# Stepwise mutation of a nanobody against an MmcQ/YjbR family DNA-binding protein

The target was an MmcQ/YjbR family DNA-binding protein.

Target sequence: MASAESFTRIAIALPDTVSAPHFDRTAFRVKRIFATLAGDGLSANIKFELDEQEFKCQLAPDLFQAIDNGWGRQGWTTMWLAPATDEDVQAALRMAHGHALGPAKKKR

Starting nanobody, numbered sequentially along the chain: QVQLQESGGGLVQAGGSLRLSCAASGSTISRYFSTWYRQAPGKQREWVATMGRKGLIEYASSVEGRFTLSRDNAKNTVYLQMNSLKPEDTAVYYCNLNTKKVDYWGQGTQVTVSS

The two are predicted to dock like this:
């Protein structure tokens, strides 16, 4: 069972990652923010590419749902921590982190 | 209507290898999520590995590092390469193609790993 503590530990262990307060959340970034953790510790938002978002949401719909707005249409995805394992968290964060290291993609 | 034909199962000694094939007809395989499941007698069906439509792959932890999922679009076929096989890999292996709306299954292929 993943938690706010394990999510944070896994995120900051990724190369060049820093955390900072971001409104009522904690943000994790390299060049860009790739994940945020909700203040209540129950969920996180993770930035996926659109094909990755489709993949995660279809493979594990109880863990991942696209945010129902313009952020979701750009790849932002809610991950619920209680039903997740630390391995699920690590896989999701590695995926999002990898894109945040590279050049920013243009919006459509 | 999409039809799936699994093949490549059989009896193999522990440590051996098999390659399972799932050939699709009636539609282009890359339009679907491609999944292998397995079911041993008396057990629940277990997810093994999935490939998304754009080629992203995820494996069950019990098989990661030993099994490799791949797709050949020209042959309209999904493969599961199984290396370093263990007796606990013994099961009927099922190919599945799915979207949110549809779900296609093969009849299964038996894999038996002897000690």
């Amino acid at each position: 069972m993943a938690s706010a503590e394990s999510f944070t530990r896994i995120a900051i262990a990724l190369p060049d990652t820093v955390s900072a307060p971001h409104f009522d959340r904690t943000a994790f970034r390299v060049k860009r923010i790739f994940a945020t953790l909700a203040g209540d510790g129950l969920s996180a938002n993770i930035k996926f590419e659109l094909d990755e978002q489709e993949f995660k949401c279809q493979l594990a719909p109880d863990l991942f749902q696209a945010i129902d707005n313009g952020w979701g249409r750009q790849g932002w995805t809610t991950m619920w921590l209680a039903p997740a394992t630390d391995e699920d968290v690590q896989a999701a964060l590695r995926m999002a982190h990898g894109h945040a290291l590279g050049p920013a993609k243009k919006k459509r | 209507q999409v039809q799936l034909q699994e093949s490549g199962g059989g009896l193999v000694q522990a440590g051996g290898s098999l390659r399972l094939s799932c050939a699709a007809s009636g539609s282009t395989i890359s339009r679907y999520f491609s999944t292998w499941y397995r079911q041993a007698p008396g057990k629940q069906r277990e997810w093994v590995a999935t490939m998304g439509r754009k080629g992203l792959i995820e494996y069950a932890s019990s098989v990661e590092g030993r099994f490799t999922l791949s797709r050949d679009n020209a042959k309209n076929t999904v493969y599961l390469q199984m290396n370093s096989l263990k007796p606990e890999d013994t099961a009927v292996y099922y190919c599945n193609l799915n979207t949110k709306k549809v779900d296609y299954w093969g009849q299964g292929t038996q894999v038996t790993v002897s000690s």

All structures and effects described here come from a prediction model, and real binding may differ.

## Step 1: Phe33 to Trp

Binder Phe33, in CDR1, lay against target Glu54, Phe55 and Gln58. With Trp in its place, predicted affinity fell sharply. The model found no reliable binding arrangement, perhaps because the larger ring could not fit against this helical surface.

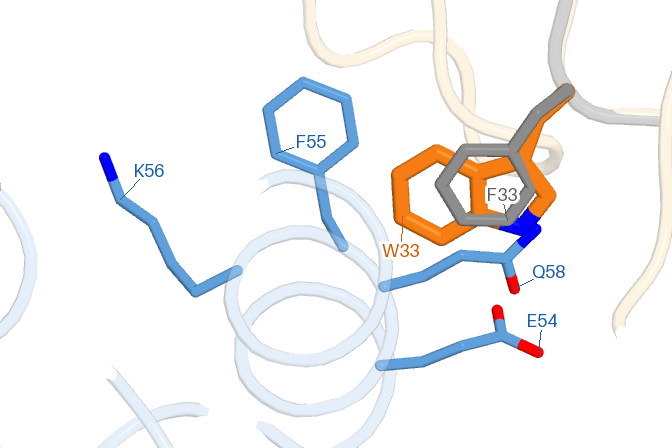
Phe33 to Trp (old side chain gray, new orange), overlaid on the parent pose near target Glu54, Phe55 and Gln58 (blue). Dashes in these pictures mark polar contacts in a single prediction; the text goes by what most predictions agree on, which may be fewer bonds.

## Step 2: Phe33 to Asn and Leu56 to Arg

Phe33 was mutated again, along with CDR2 residue Leu56, which touched target Asp51, Glu52 and Phe55. The pair caused a large fall in predicted affinity and left the placement uncertain. Both mutations made a hydrophobic side chain polar, and either could have been responsible.

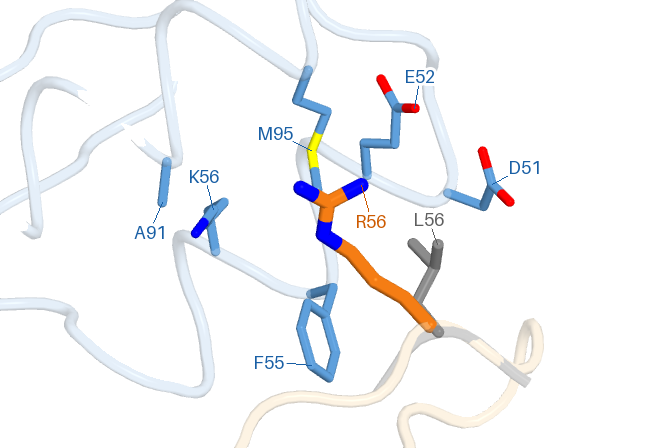
Leu56 to Arg, overlaid on the parent pose near target Asp51, Glu52 and Phe55.

## Step 3: Thr50 to Ile

Binder Thr50, in CDR2, rested on target Leu59. Predicted affinity dropped steeply with Ile, and no dependable pose emerged. Although Ile suits a hydrophobic neighbor, it may have been too large here, or the Thr hydroxyl may have mattered.

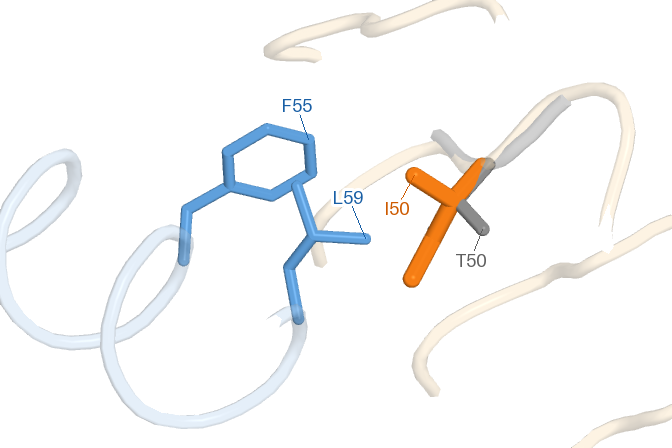
Thr50 to Ile, with target Phe55 and Leu59.

## Step 4: Leu56 to Pro and Asn98 to Arg

Leu56 contacted target Asp51, Glu52 and Phe55, while Asn98, in CDR3, only grazed target Gln58. Together the mutations greatly lowered predicted affinity, and the complex could not be modelled with confidence. Pro restricts the backbone and Arg adds bulk and charge, but their effects were not separated.

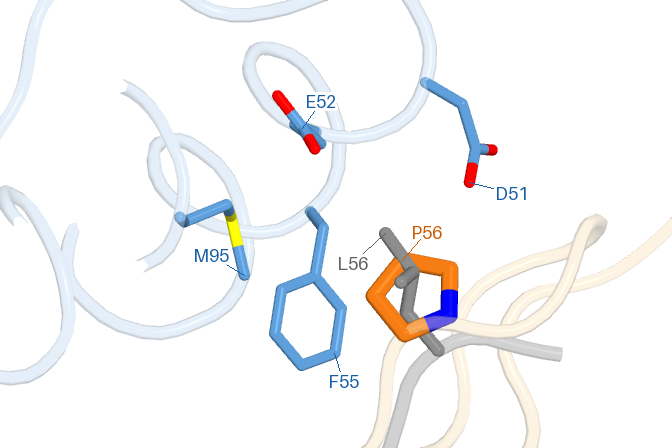
Leu56 to Pro, with target Asp51, Glu52, Phe55 and Met95.

## Step 5: Thr50 to Pro

Pro replaced the Thr that touched target Leu59. Predicted affinity fell far below that of the parent sequence, without a trustworthy pose. Pro removes both the hydroxyl and a backbone hydrogen-bond donor, which could have disturbed the start of CDR2.

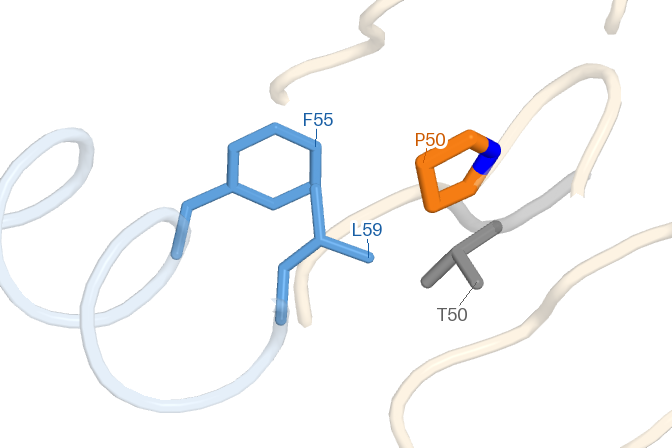
Thr50 to Pro, with target Phe55 and Leu59.

## Step 6: Phe33 to Gly

This mutation removed the ring that covered target Glu54, Phe55 and Gln58. A steep fall in predicted affinity followed, and the binder's position became uncertain. Taken with the Trp result, this suggested a need for a ring of roughly Phe's size.

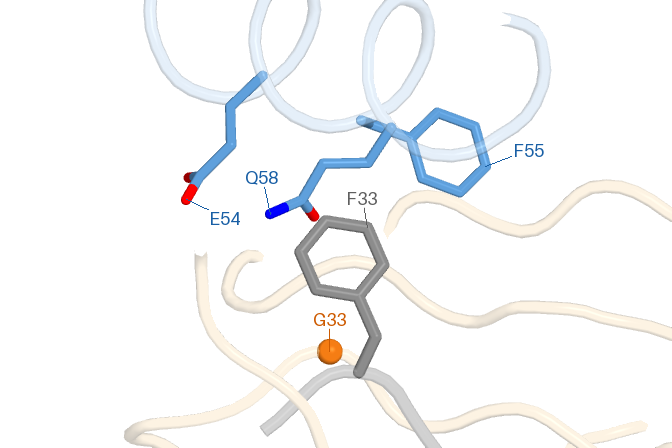
Phe33 to Gly, with target Glu54, Phe55 and Gln58.

## Step 7: Lys100 to Asn

Binder Lys100, in CDR3, made only marginal contact with target Gln58. Predicted affinity fell with Asn. The faint contact remained, so contacts did not explain the result, though losing a positive charge near an acidic surface may have contributed.

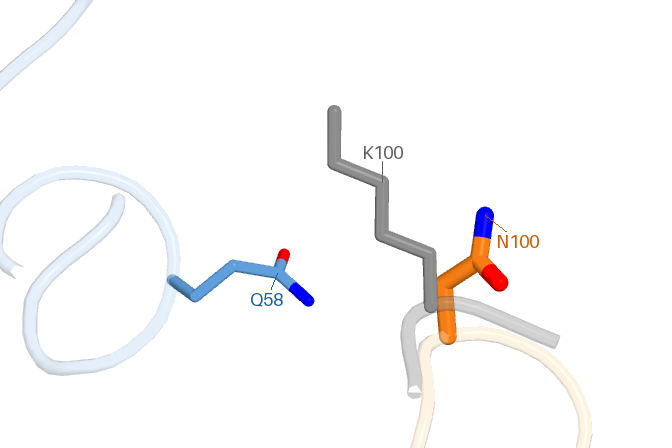
Lys100 to Asn, with target Gln58.

## Step 8: Gly52 to Leu

Binder Gly52, in CDR2, scarcely reached target Phe55. With Leu, predicted affinity rose, and the variant became the parent sequence. The new side chain packed against target Asp51, Glu52 and Phe55, probably filling space that Gly had left empty.

The binder also shifted. Its Phe33 gained contact with target Asp51, Trp47 reached target Phe55, and Arg53 formed a backbone hydrogen bond to Asp51. In exchange, binder Phe33, Thr50 and Lys54 lost their packing against target Gln58, Leu59 and Asp51, respectively.

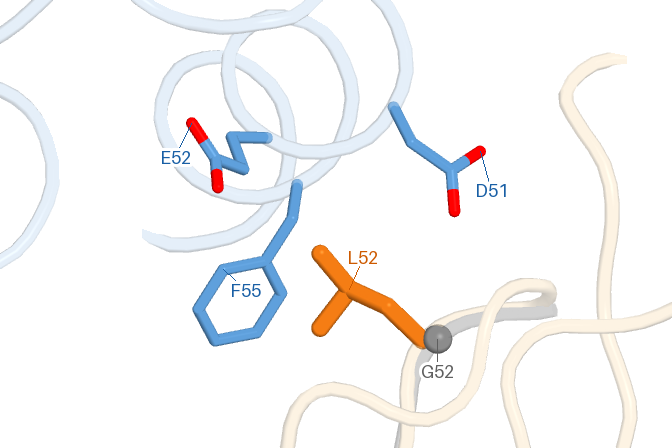
Gly52 to Leu, with the old binder overlaid on the new pose beside target Asp51, Glu52 and Phe55.

## Step 9: Leu52 to Val and Asn98 to His

In the new parent sequence, Leu52 touched target Asp51, Glu52 and Phe55, and Asn98 hydrogen-bonded to target Gln58. Mutating both sent predicted affinity sharply down and gave no convincing pose. Val has less reach than Leu, and His may not have reproduced the hydrogen bond, but neither was tested alone.

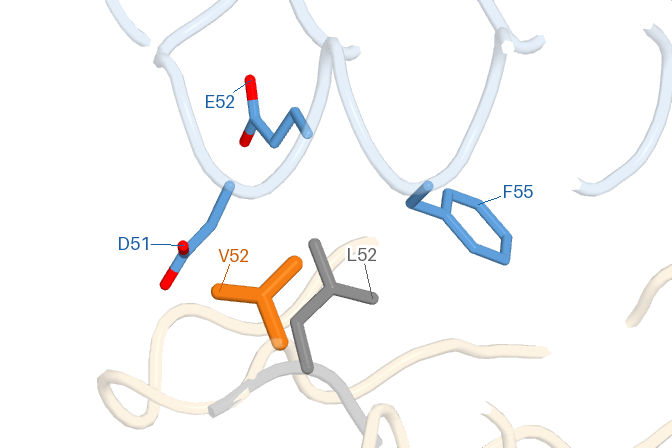
Leu52 to Val, with target Asp51, Glu52 and Phe55.

## Step 10: Thr50 to Ile

Binder Thr50 now lay against target Phe55, and Ile was tried in this new setting. Predicted affinity again fell a long way, with no reliable placement. The shift had apparently made the site no more accommodating to Ile.

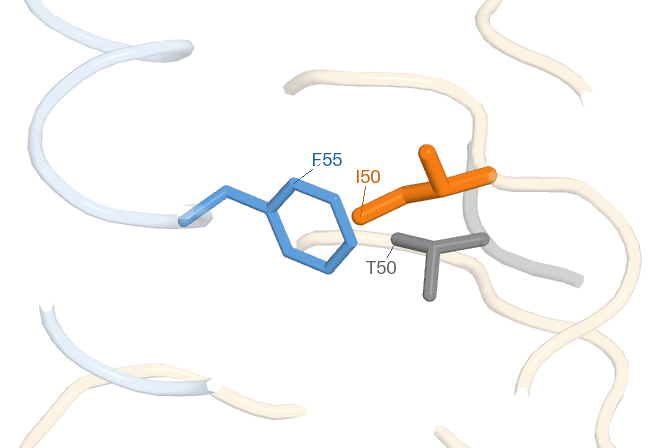
Thr50 to Ile, with target Phe55.

## Step 11: Asn98 to Pro

Pro replaced the binder amide that hydrogen-bonded to target Gln58. Predicted affinity declined. Pro98 merely brushed Gln58, and binder Lys100 lost its packing against target Glu54. The missing hydrogen bond and an altered CDR3 shape were plausible causes.

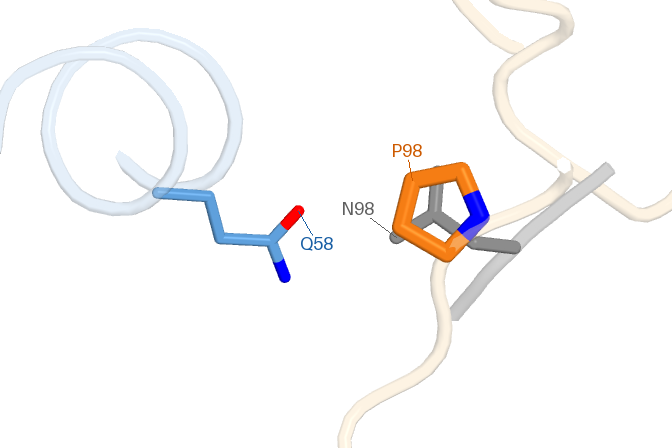
Asn98 to Pro, with target Gln58.

## Step 12: Arg53 to Asp and Leu56 to Ile

Binder Arg53, in CDR2, formed salt bridges with target Asp51 and Glu54, besides packing on Asp51 and making a backbone hydrogen bond to it. Leu56 touched target Glu52 and Met95. The double mutation brought a large fall in predicted affinity and no credible pose. Repulsion between the new Asp and the target's acids was a likely cause, although Ile could have contributed.

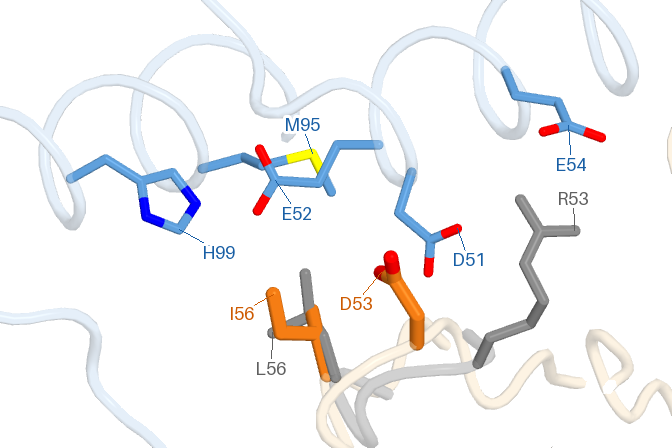
Arg53 to Asp and Leu56 to Ile, overlaid on the parent pose near target Asp51, Glu52, Glu54 and Met95.

## Step 13: Leu56 to Tyr

An aromatic ring replaced the Leu lying against target Glu52 and Met95. Predicted affinity stayed about level, and the parent sequence was kept. Tyr retained only the Met95 contact, while binder Glu58 traded its own packing on Met95 for a salt bridge to target Lys56. These changes may have offset one another.

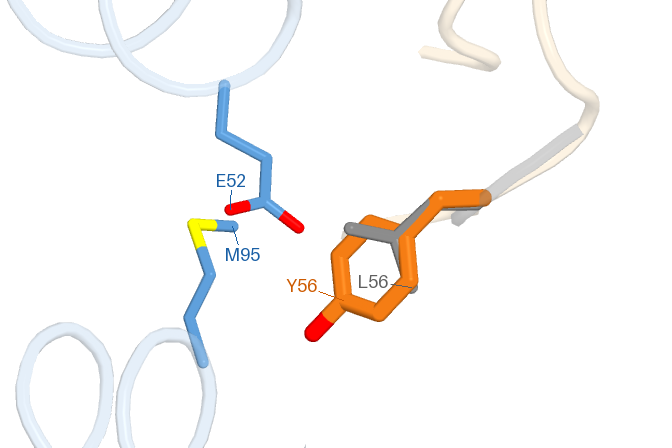
Leu56 to Tyr, with target Glu52 and Met95.

## Step 14: Arg53 to Asn

Here the Arg that paired with target Asp51 and Glu54 was mutated alone. Predicted affinity fell heavily, and the model could not settle on a pose. Short, neutral Asn cannot form salt bridges, so Arg's charge and reach probably mattered.

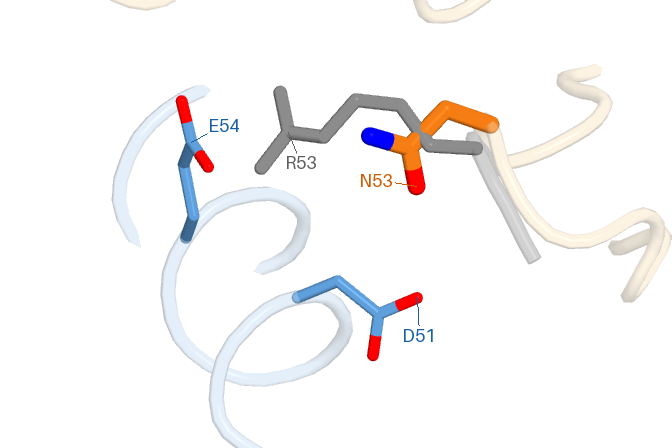
Arg53 to Asn, with target Asp51 and Glu54.

## Step 15: Thr50 to Phe

Phe replaced the binder Thr next to target Phe55. The result was a sharp fall in predicted affinity. The ring touched target Phe55 and Met95, and binder Glu64 gained a salt bridge to target Arg94, but binder Trp47 and Glu58 both lost contact with Phe55. The added bulk seemed to displace useful neighbors.

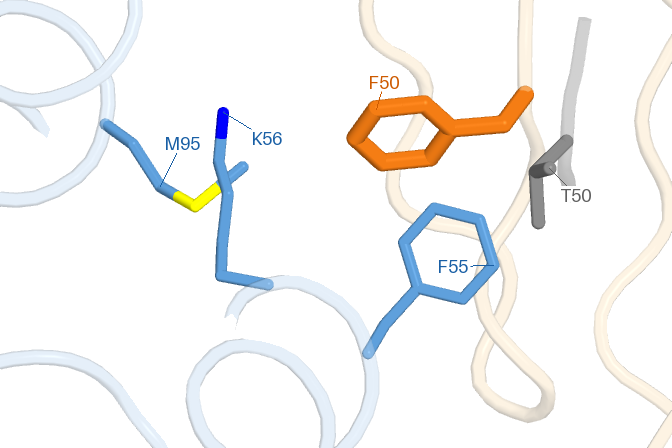
Thr50 to Phe, with target Phe55, Lys56 and Met95.

## Step 16: Leu52 to Trp

Binder Leu52, nestled against target Asp51, Glu52 and Phe55, was enlarged to Trp. Predicted affinity dropped markedly, and no dependable complex was obtained. The space that accepted Leu was probably too small for a rigid double ring.

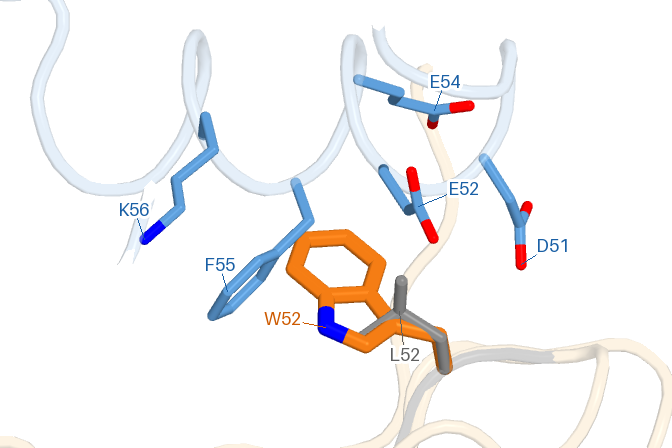
Leu52 to Trp, overlaid on the parent pose near target Asp51, Glu52 and Phe55.

## Step 17: Arg53 to Asn and Leu56 to Trp

These mutations replaced the binder's salt-bridge partner for target Asp51 and Glu54, and the Leu touching target Glu52 and Met95. Predicted affinity ended far below the parent's. Asn53 hardly reached Asp51, Trp56 kept only Met95, and binder Glu64 paired with target Arg94. Since Asn53 alone had caused a large fall, this said little about Trp56 except that it did not compensate.

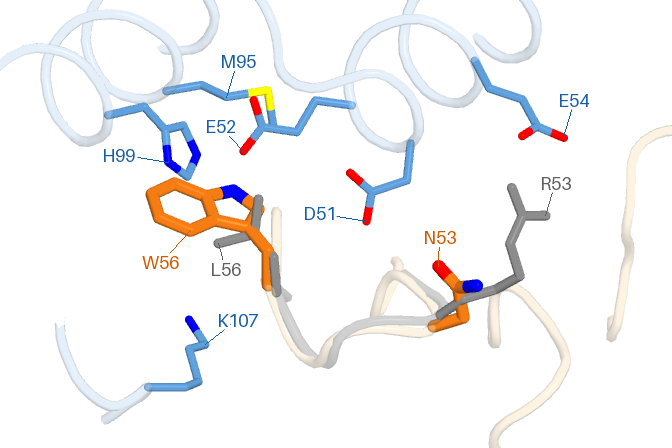
Arg53 to Asn and Leu56 to Trp, with target Asp51, Glu52, Glu54 and Met95.

## Step 18: Phe33 to Tyr and Glu58 to Leu

Binder Phe33 packed against target Asp51, Glu54 and Phe55, and Glu58, in CDR2, touched target Phe55 and Met95. Predicted affinity rose, and both mutations were carried forward.

Tyr33 preserved the ring's packing and added hydrogen bonds to Asp51 and Glu54. Leu58 contacted only Met95. Binder Arg53 lost its packing and backbone hydrogen bond with Asp51 but kept both salt bridges. A hydroxyl suits carboxylates and Leu suits methionine, so either mutation, or both, could have produced the gain.

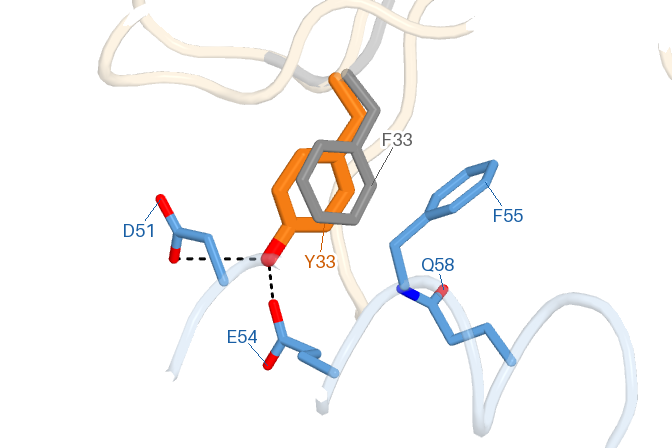
Phe33 to Tyr, with target Asp51, Glu54, Phe55 and Gln58.

## The resulting design

The best design combined Gly52 to Leu, Phe33 to Tyr and Glu58 to Leu. Its predicted affinity was far above that of the starting nanobody, and its interface was modelled with moderate confidence.

Final sequence: QVQLQESGGGLVQAGGSLRLSCAASGSTISRYYSTWYRQAPGKQREWVATMLRKGLILYASSVEGRFTLSRDNAKNTVYLQMNSLKPEDTAVYYCNLNTKKVDYWGQGTQVTVSS

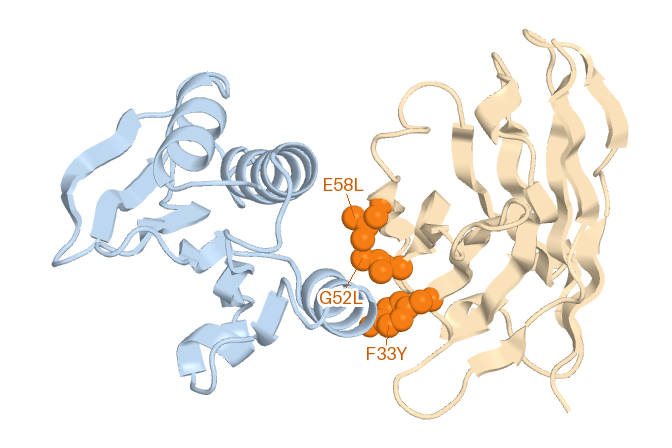
The final complex, with the target pale blue, the binder pale orange and the mutated side chains as orange spheres.

## What the predictions favored

The target presented a helical surface with acidic Asp51, Glu52 and Glu54 beside hydrophobic Phe55, Leu59 and Met95. Against the acids, the predictions favored a long, positive Arg at binder position 53 and a single aromatic ring at 33, with Tyr supplying hydrogen bonds in the best design.

Around target Phe55, they favored Leu at binder position 52 and the small Thr at 50, alongside framework Trp47, which also covered target Leu59. Binder Leu56 and Leu58 met target Met95, although Tyr served about equally at 56 and Leu58 was never tested alone. In CDR3, Asn98 was preferred for its hydrogen bond to target Gln58, and Lys100 lay against target Glu54.

The changes to avoid, by these predictions, were Trp at binder position 33 or 52, removal of the ring at 33, Ile, Phe or Pro at 50, Pro at 98, and loss of the positive side chain at 53 or 100.